A binder for this DUF3806 domain-containing protein from Cellulomonas had to solve a mixed chemical problem. The largely helical site combined nonpolar side chains, which favor burial, with charged groups and exposed backbone, which give up water only at a cost. All structures and outcomes described here were computed predictions, and none was tested experimentally.

The target sequence was MTAHTLAPRPEVAPLNAAELVFVAQHRELVAGLCGGSVTPEALGSLYDRVLVTWAASPAADRADAEQLVRAFGIALGDLVVALSPGTGWASSTDEAGTELALTHPGVDVLVYPLGVVARRWSAGETGWLAGYPDEIARGLAELAAAGS

The starting design, a 66-residue minibinder, was MNSFKKLFRLLFRIFAEDQGASPEDEEAFEEMEDSIDEDMSIEDFFLQIIAFIRGYRRRRRRRRRR

The two are predicted to dock like this:
């Protein structure tokens, strides 16, 4: 008999070779578009302008938003990693599939930057991204301190 | 129009504004767009775009003599 348990925690693993290449390609593209160095301000400005321009296009002419969400999510996650000691990329797998996540050894929760961007993008939300990496990094530090 | 051309047009409309692109630069953007193959892999598309950005910046530096 196979028992089904509610709310199983996702399996977390280091990125495999394909995931590392995937992340690196998106990172390099965003860096190029930002002039070589990705700051929260540059990424936020790029994100807002890309979203507004994309949304203004007729639906039949719009680029695939999935690739844009991935690129901004990866860049967002990189900024959080840079601001949050101990935080790193990992693969998170559950019954729904595998997703890129950020882990911190002192914190029990995972951060899903691609999902964050996907939800904000779907809502047409601008003006949030530049401040978000610092907000998340501070939240992780607070949770890590509380659990130590 | 293929999905890679749509993505290129979106990103490079914004890029061109940021760089203050000239009419000569617009021709280079059109040539790059025309070279995008509907059958290429996403990995090759990224490599081509990244190379284009790097080449564009090299030409801009030479033109400005700075």
């Amino acid at each position: 008999m196979t028992a089904h348990t509610l709310a199983p925690r996702p399996e977390v693993a280091p990125l495999n070779a394909a995931e590392l290449v995937f992340v690196a390609q998106h990172r390099e593209l965003v860096a190029g578009l930002c002039g070589g160095s990705v700051t929260p301000e540059a990424l936020g400005s790029l994100y807002d302008r890309v979203l507004v321009t994309w949304a203004a296009s007729p639906a039949a002419d719009r680029a695939d938003a999935e690739q844009l969400v991935r690129a901004f999510g990866i860049a967002l996650g990189d900024l959080v990693v840079a601001l949050s000691p101990g935080t790193g990329w990992a693969s998170s797998t559950d019954e729904a599939g595998t997703e890129l996540a950020l882990t911190h050894p002192g914190v029990d929760v995972l951060v899903y930057p691609l999902g964050v961007v996907a939800r904000r993008w779907s809502a047409g939300e601008t003006g949030w991204l530049a401040g978000y990496p610092d907000e998340i990094a501070r939240g992780l530090a607070e949770l890590a301190a509380a659990g130590s | 129009m293929n999905s890679f051309k749509k993505l290129f047009r979106l990103l490079f409309r914004i890029f061109a504004e940021d760089q203050g692109a000239s009419p000569e630069d617009e021709e280079a953007f059109e040539e790059m767009e025309d070279s995008i193959d509907e059958d290429m892999s996403i990995e090759d598309f990224f490599l081509q775009i990244i190379a284009f950005i790097r080449g564009y910046r090299r030409r801009r530096r030479r033109r400005r003599r700075r």

The binder's first helix lay against target residues L33, R49, V50, T53, W54, A60 to A63, Q67 and L68. Its third helix faced target Q25, H26, E28, L29, G32 and L33. A script chose the edits, all in the binder, and each mutant was built on the best design so far and compared with it.

The first mutant was L10M+I14Q+E43Y+R57H. Binder L10 had rested on target V50, T53, W54 and L68, I14 on target R49 and V50, and E43 on target Q25, while R57 hydrogen-bonded to the target's G32 backbone. The predicted call was far worse. No reliable binding mode emerged. A polar amide in place of nonpolar I14 may have contributed, but the edits could not be separated.

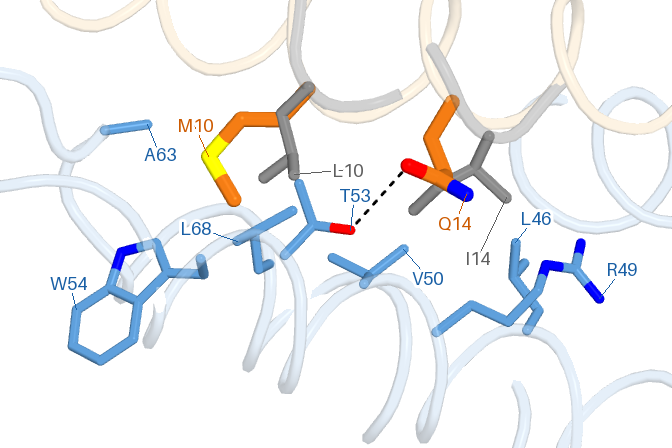
Close-up of L10M and I14Q near target R49, V50, T53, W54 and L68, with old side chains gray, new ones orange and target residues blue. Only one of the repeated predictions is pictured each time, with dashes for its possible hydrogen bonds; some don't hold up in repeat predictions, and the text doesn't count them.

In L7V+I53F+R54Q+R57Q, the edits replaced binder L7, which touched target A63, Q67 and L68, and I53, which touched target G32 and L33. They also removed R54's salt bridge to target E28 and the arginine that bonded to target G32. Predicted affinity was lower than for the best design so far. The binder's placement became uncertain, perhaps because packing and polar contacts were disturbed together.

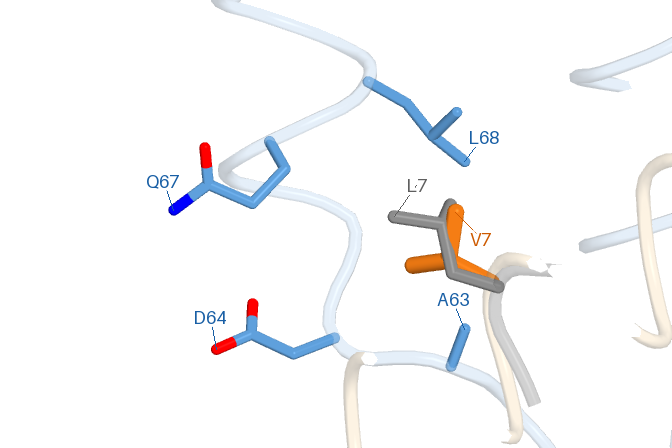
Close-up of L7V with target A63, D64, Q67 and L68.

E17Q neutralized a binder glutamate that formed a salt bridge with target R49. Binding was expected to be on par with the best design so far. The glutamine made no persistent contact, so this bridge seemed dispensable, possibly because binder D18 also paired with that arginine.

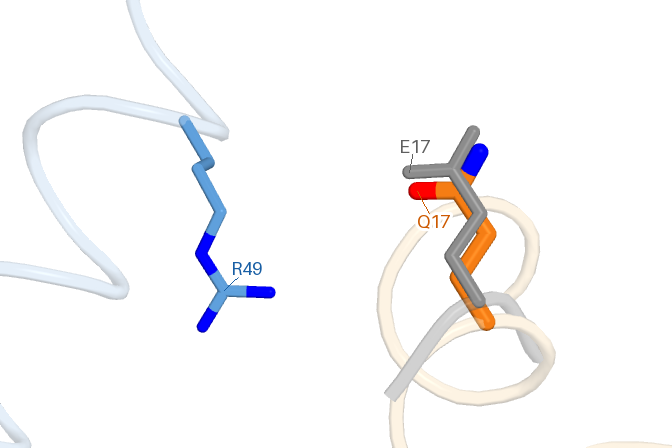
Close-up of E17Q with target R49.

D18E+F46V lengthened that aspartate partner of target R49 and shrank binder F46, which lay against target Q25, H26 and L29. For this mutant, the expectation was weaker binding. No dependable arrangement was found. Either altered salt-bridge geometry or the loss of aromatic surface could have been responsible.

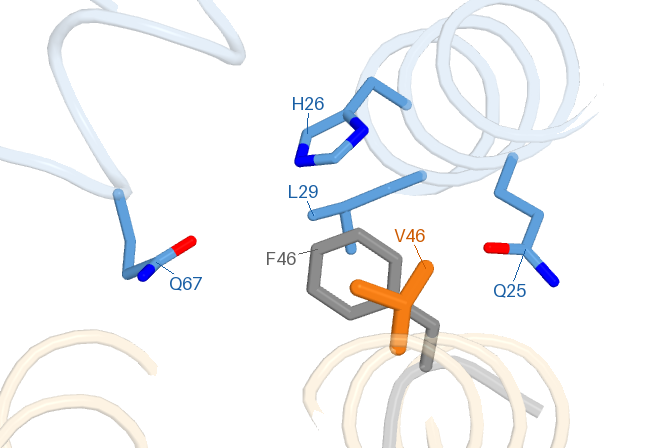
Close-up of F46V with target Q25, H26, L29 and Q67.

I49V shortened a binder residue that only grazed target L29. Modelled with the target, the mutant seemed no different as a binder. Valine kept the same marginal contact, suggesting that the missing carbon had contributed little.

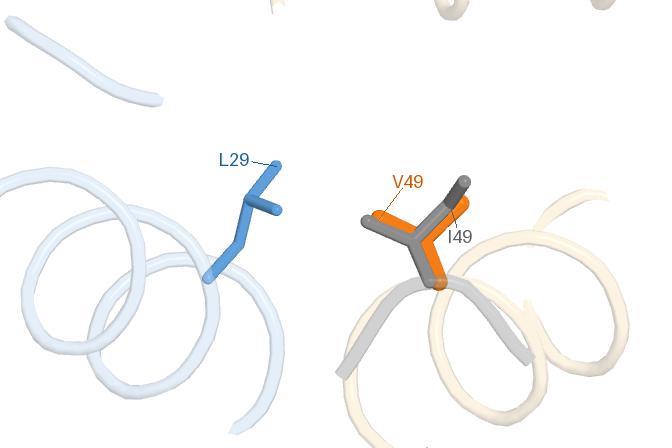
Close-up of I49V with target L29.

L10T+R57Y changed the binder leucine lying on target V50, T53, W54 and L68, and the arginine bonded to target G32. With these edits, the predicted complex was weaker. Tyrosine contacted target G32 and G35 and hydrogen-bonded to their backbones, but threonine merely brushed target T53. Binder L11 and E43 lost contacts, while I14 and I49 gained some. The tyrosine's bonds apparently could not offset the lost nonpolar packing.

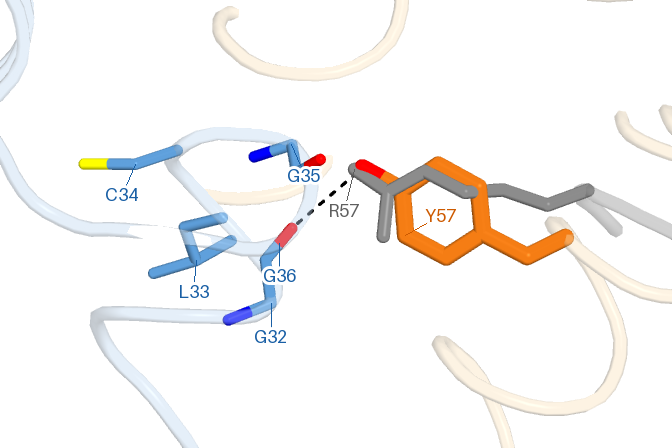
Close-up of R57Y with target residues G32 to G36.

K6R+L10A altered the same leucine along with binder K6, which hydrogen-bonded to the backbone of target A60 and lay along D61, R62 and A63. The computed verdict was far worse, and the binder had no well-defined position. Alanine probably left the patch around target W54 uncovered. Each mutant that replaced L10 had now fared worse, though none changed it alone.

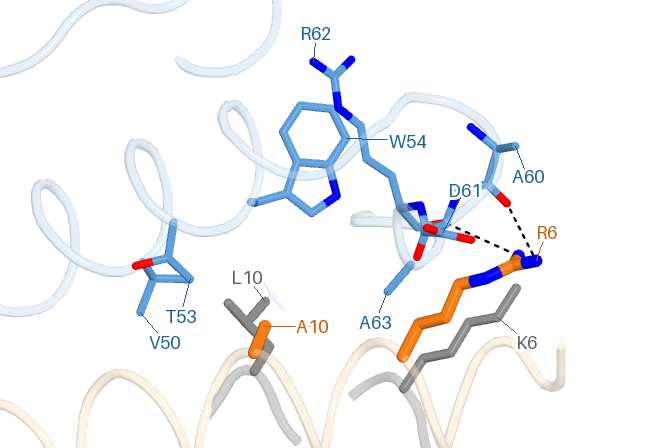
Close-up of K6R and L10A with target V50, T53, W54 and A60 to A63.

K6T+L7I+R13H+I53F changed binder K6 and L7, which together covered target A60 to A63, Q67 and L68. It also replaced R13, which skimmed target T53, and I53, beside target G32 and L33. Modelled affinity fell below that of the best design so far. The complex was too uncertain to interpret, although threonine would be expected to lack lysine's reach.

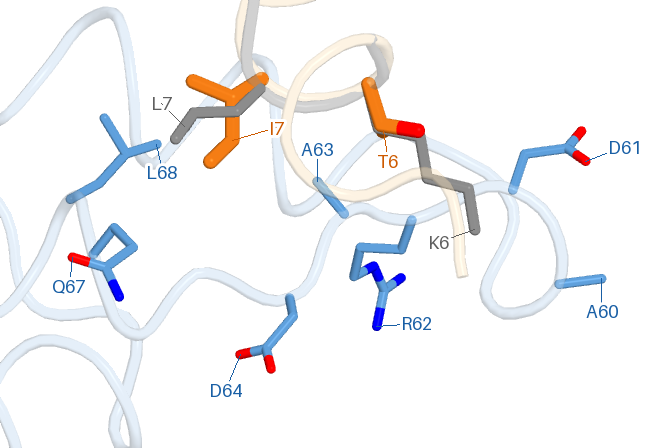
Close-up of K6T and L7I with target A60 to D64, Q67 and L68.

F46N+I49E+I50Y+R54N reworked the third helix. Binder F46, I50 and, marginally, I49 had met target L29, with F46 also touching target Q25 and H26, and both I50 and R54 engaging target E28. The mutant was predicted to bind more weakly, and no trustworthy pose resulted. Surrounding a target leucine with polar groups, including a carboxylate near the acidic E28, was a plausible cause.

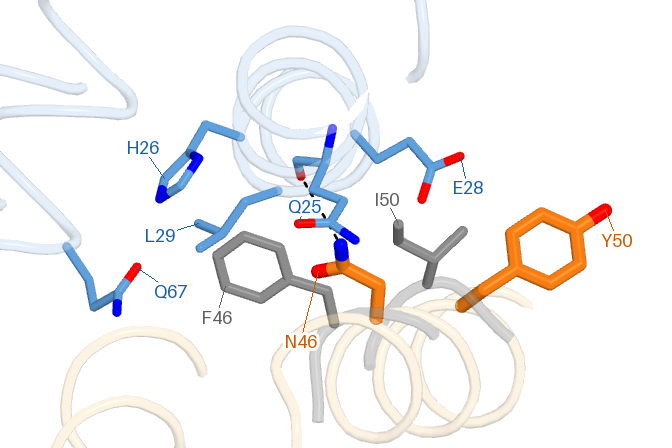
Close-up of F46N and I50Y with target Q25, H26, E28, L29 and Q67.

I42F+E43Q+F46V+I53V altered the same helix. Binder I42 had scarcely reached target Q67, E43 had touched target Q25, F46 had covered target Q25, H26 and L29, and I53 had met target G32 and L33. Binding was expected to be stronger, and all four edits were carried forward. F42 now lay on target Q25, H26 and Q67, and V46 on target E28 and L29, while Q43 and V53 made only light contact. Binder R54 lost its bridge to target E28, and R57 gained a bond to the target's L33 backbone. The new ring seemingly took over F46's role from one helical turn away. That could explain why F46V was accommodated here but perhaps not alongside D18E, although no edit was isolated.

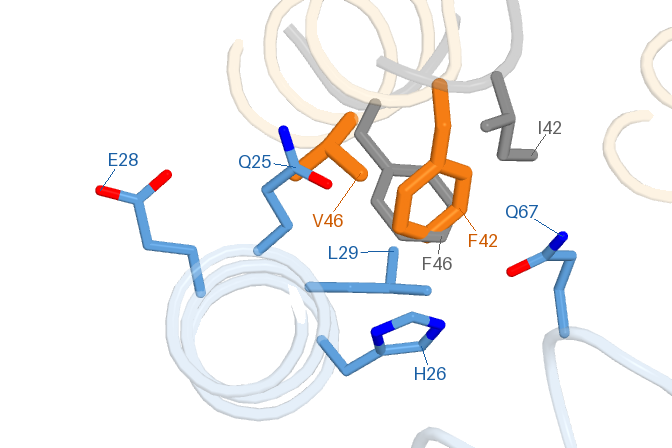
Close-up of F46V and I42F with target Q25, H26, E28, L29 and Q67.

L11F enlarged a binder residue that touched target L33. In the modelled complex, the mutant appeared a far stronger binder, and it became the best design so far. The ring reached both L33 and L68 of the target, and binder L7 and L10 gained contact with target Q67 and L68, respectively. It probably filled nonpolar space that leucine had left open, outweighing the loss of binder F42's contact with target Q67 and R57's bond to target G32.

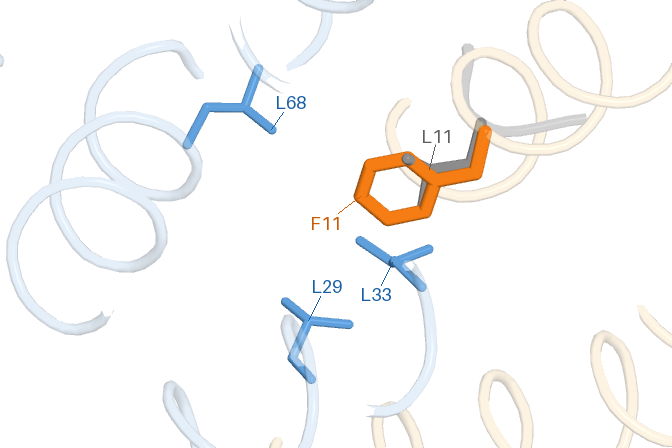
Close-up of L11F with target L29, L33 and L68.

I14K put a charge where the binder's isoleucine lay on target R49, V50 and T53. Once it was introduced, the predicted complex was far weaker, with no settled binding mode. Lysine would bring a positive charge close to target R49 and cover V50 poorly. The earlier mutant containing I14Q was also consistent with a need for a nonpolar side chain here.

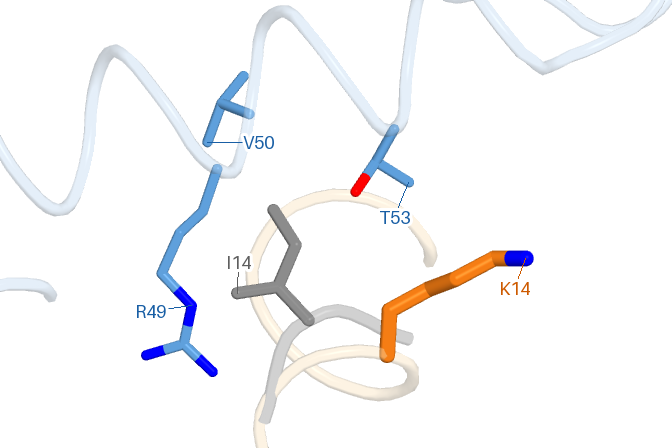
Close-up of I14K with target R49, V50 and T53.

I50L changed a binder residue that by then only skirted target E28 and G32. The prediction was no difference, and the edit was not kept. Leucine rested on target E28 and binder R57 regained its bond to target G32, but binder F42 lost contact with target L29. These shifts may have cancelled.

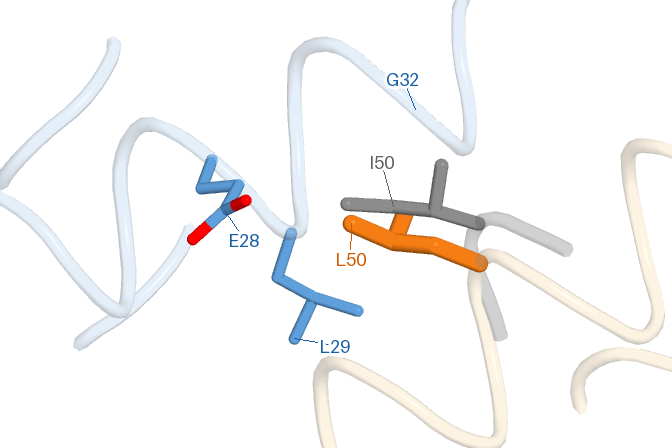
Close-up of I50L with target E28, L29 and G32.

R13L removed the charge from a binder residue lying against target T53. Computed affinity was similar to that of the best design so far, which stayed unchanged. Leucine made the same contact, suggesting that the arginine's hydrocarbon portion had been sufficient.

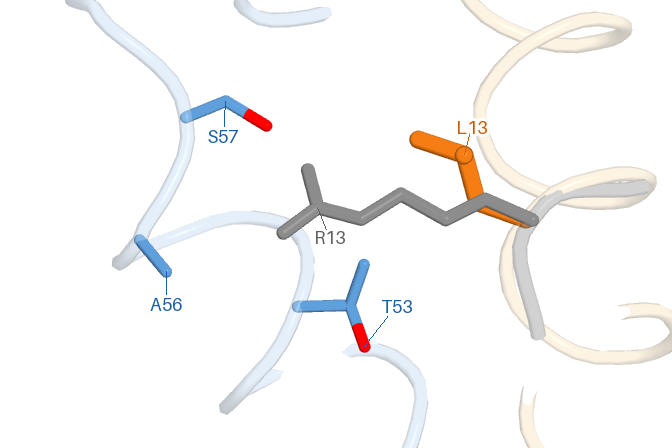
Close-up of R13L with target T53, A56 and S57.

F11Q+Q43L replaced the binder ring between target L33 and L68, and the glutamine beside target Q25. The mutant was expected to bind far more weakly, and its pose could not be established. Given the effect of L11F alone, an amide between two target leucines was the likelier cause, though Q43L was not tested separately.

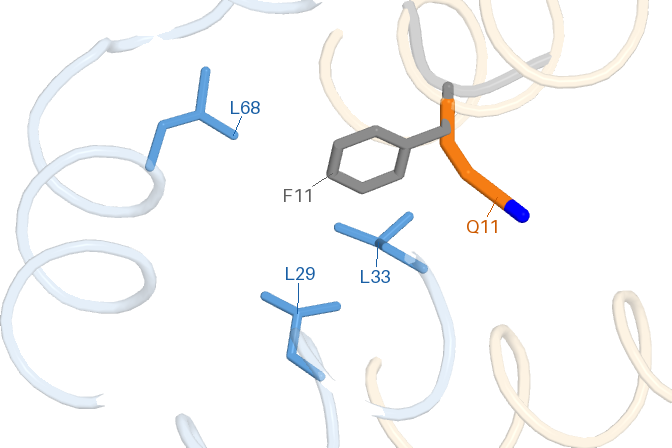
Close-up of F11Q with target L29, L33 and L68.

E17D+I49V shortened binder E17, salt-bridged to target R49, and I49, which now contacted target L29 and L33. The expectation was stronger binding, and both edits were retained. D17 made no lasting contact, V49 kept only target L29, and binder F11 extended to target L29. The smaller valine may have let the ring settle, which would fit its lack of effect before F11 was present. A contribution from E17D could not be excluded.

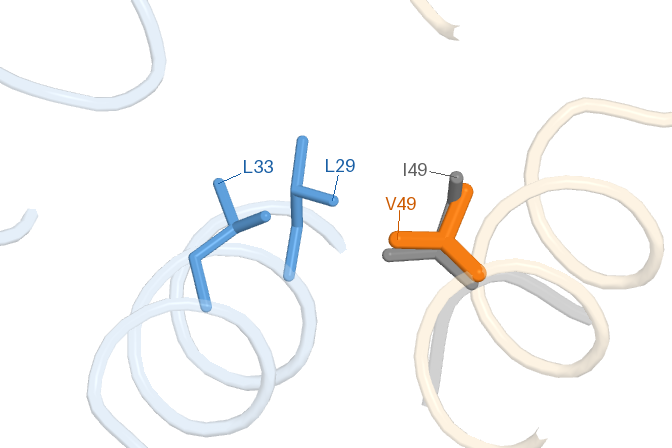
Close-up of I49V with target L29 and L33.

K6S truncated the binder lysine that ran along target D61 to A63 and bonded to the A60 backbone. Modelled with the target, this mutant seemed a weaker binder and was set aside. Serine touched only target A63, and elsewhere binder Q43 gained target Q25 while F42 lost target L29. Serine was presumably too short to supply the hydrogen bond or the extended contact.

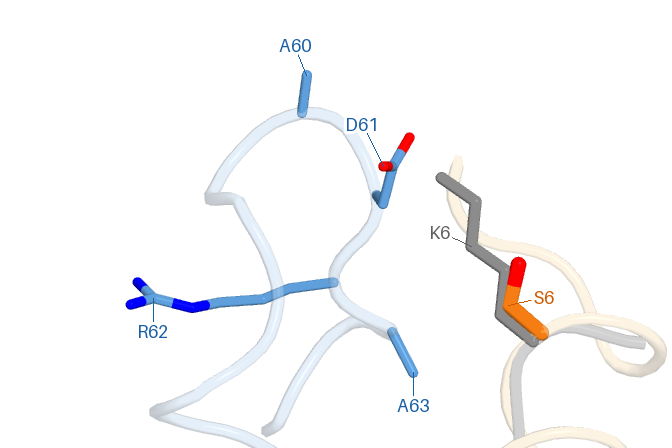
Close-up of K6S with target A60, D61, R62 and A63.

The best design overall was therefore L11F+E17D+I42F+E43Q+F46V+I49V+I53V. It had a confidently modelled interface and was predicted to bind far better than the starting design.

Its sequence was MNSFKKLFRLFFRIFADDQGASPEDEEAFEEMEDSIDEDMSFQDFVLQVIAFVRGYRRRRRRRRRR

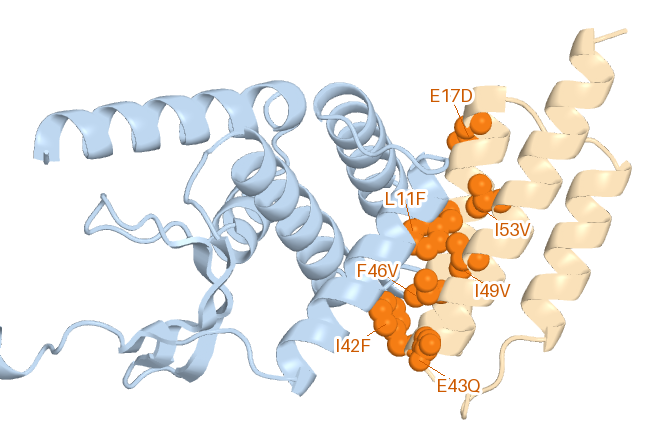
The whole final complex, with the target pale blue, the binder pale orange and side chains that differ from the start shown as orange spheres.

The predictions favored a nonpolar core on the binder's first helix: phenylalanine at 11 against target L29, L33 and L68, leucine at 10 against target T53, W54 and L68, and isoleucine at 14 over target V50, flanked by binder L7 and F15. On the third helix, they favored an aromatic residue at 42 against target Q25 and H26, combined with valines at 46 and 49 on target L29. At the edges, binder K6 supplied the reach to the target's A60 backbone, and D18 remained paired with target R49, whereas the salt bridge from 17 appeared optional and positions 13 and 50 tolerated leucine. The changes to avoid were polar or charged side chains at binder positions 11 and 14, short ones at 6 and probably 10, and possibly removing the ring at 46 without supplying another nearby.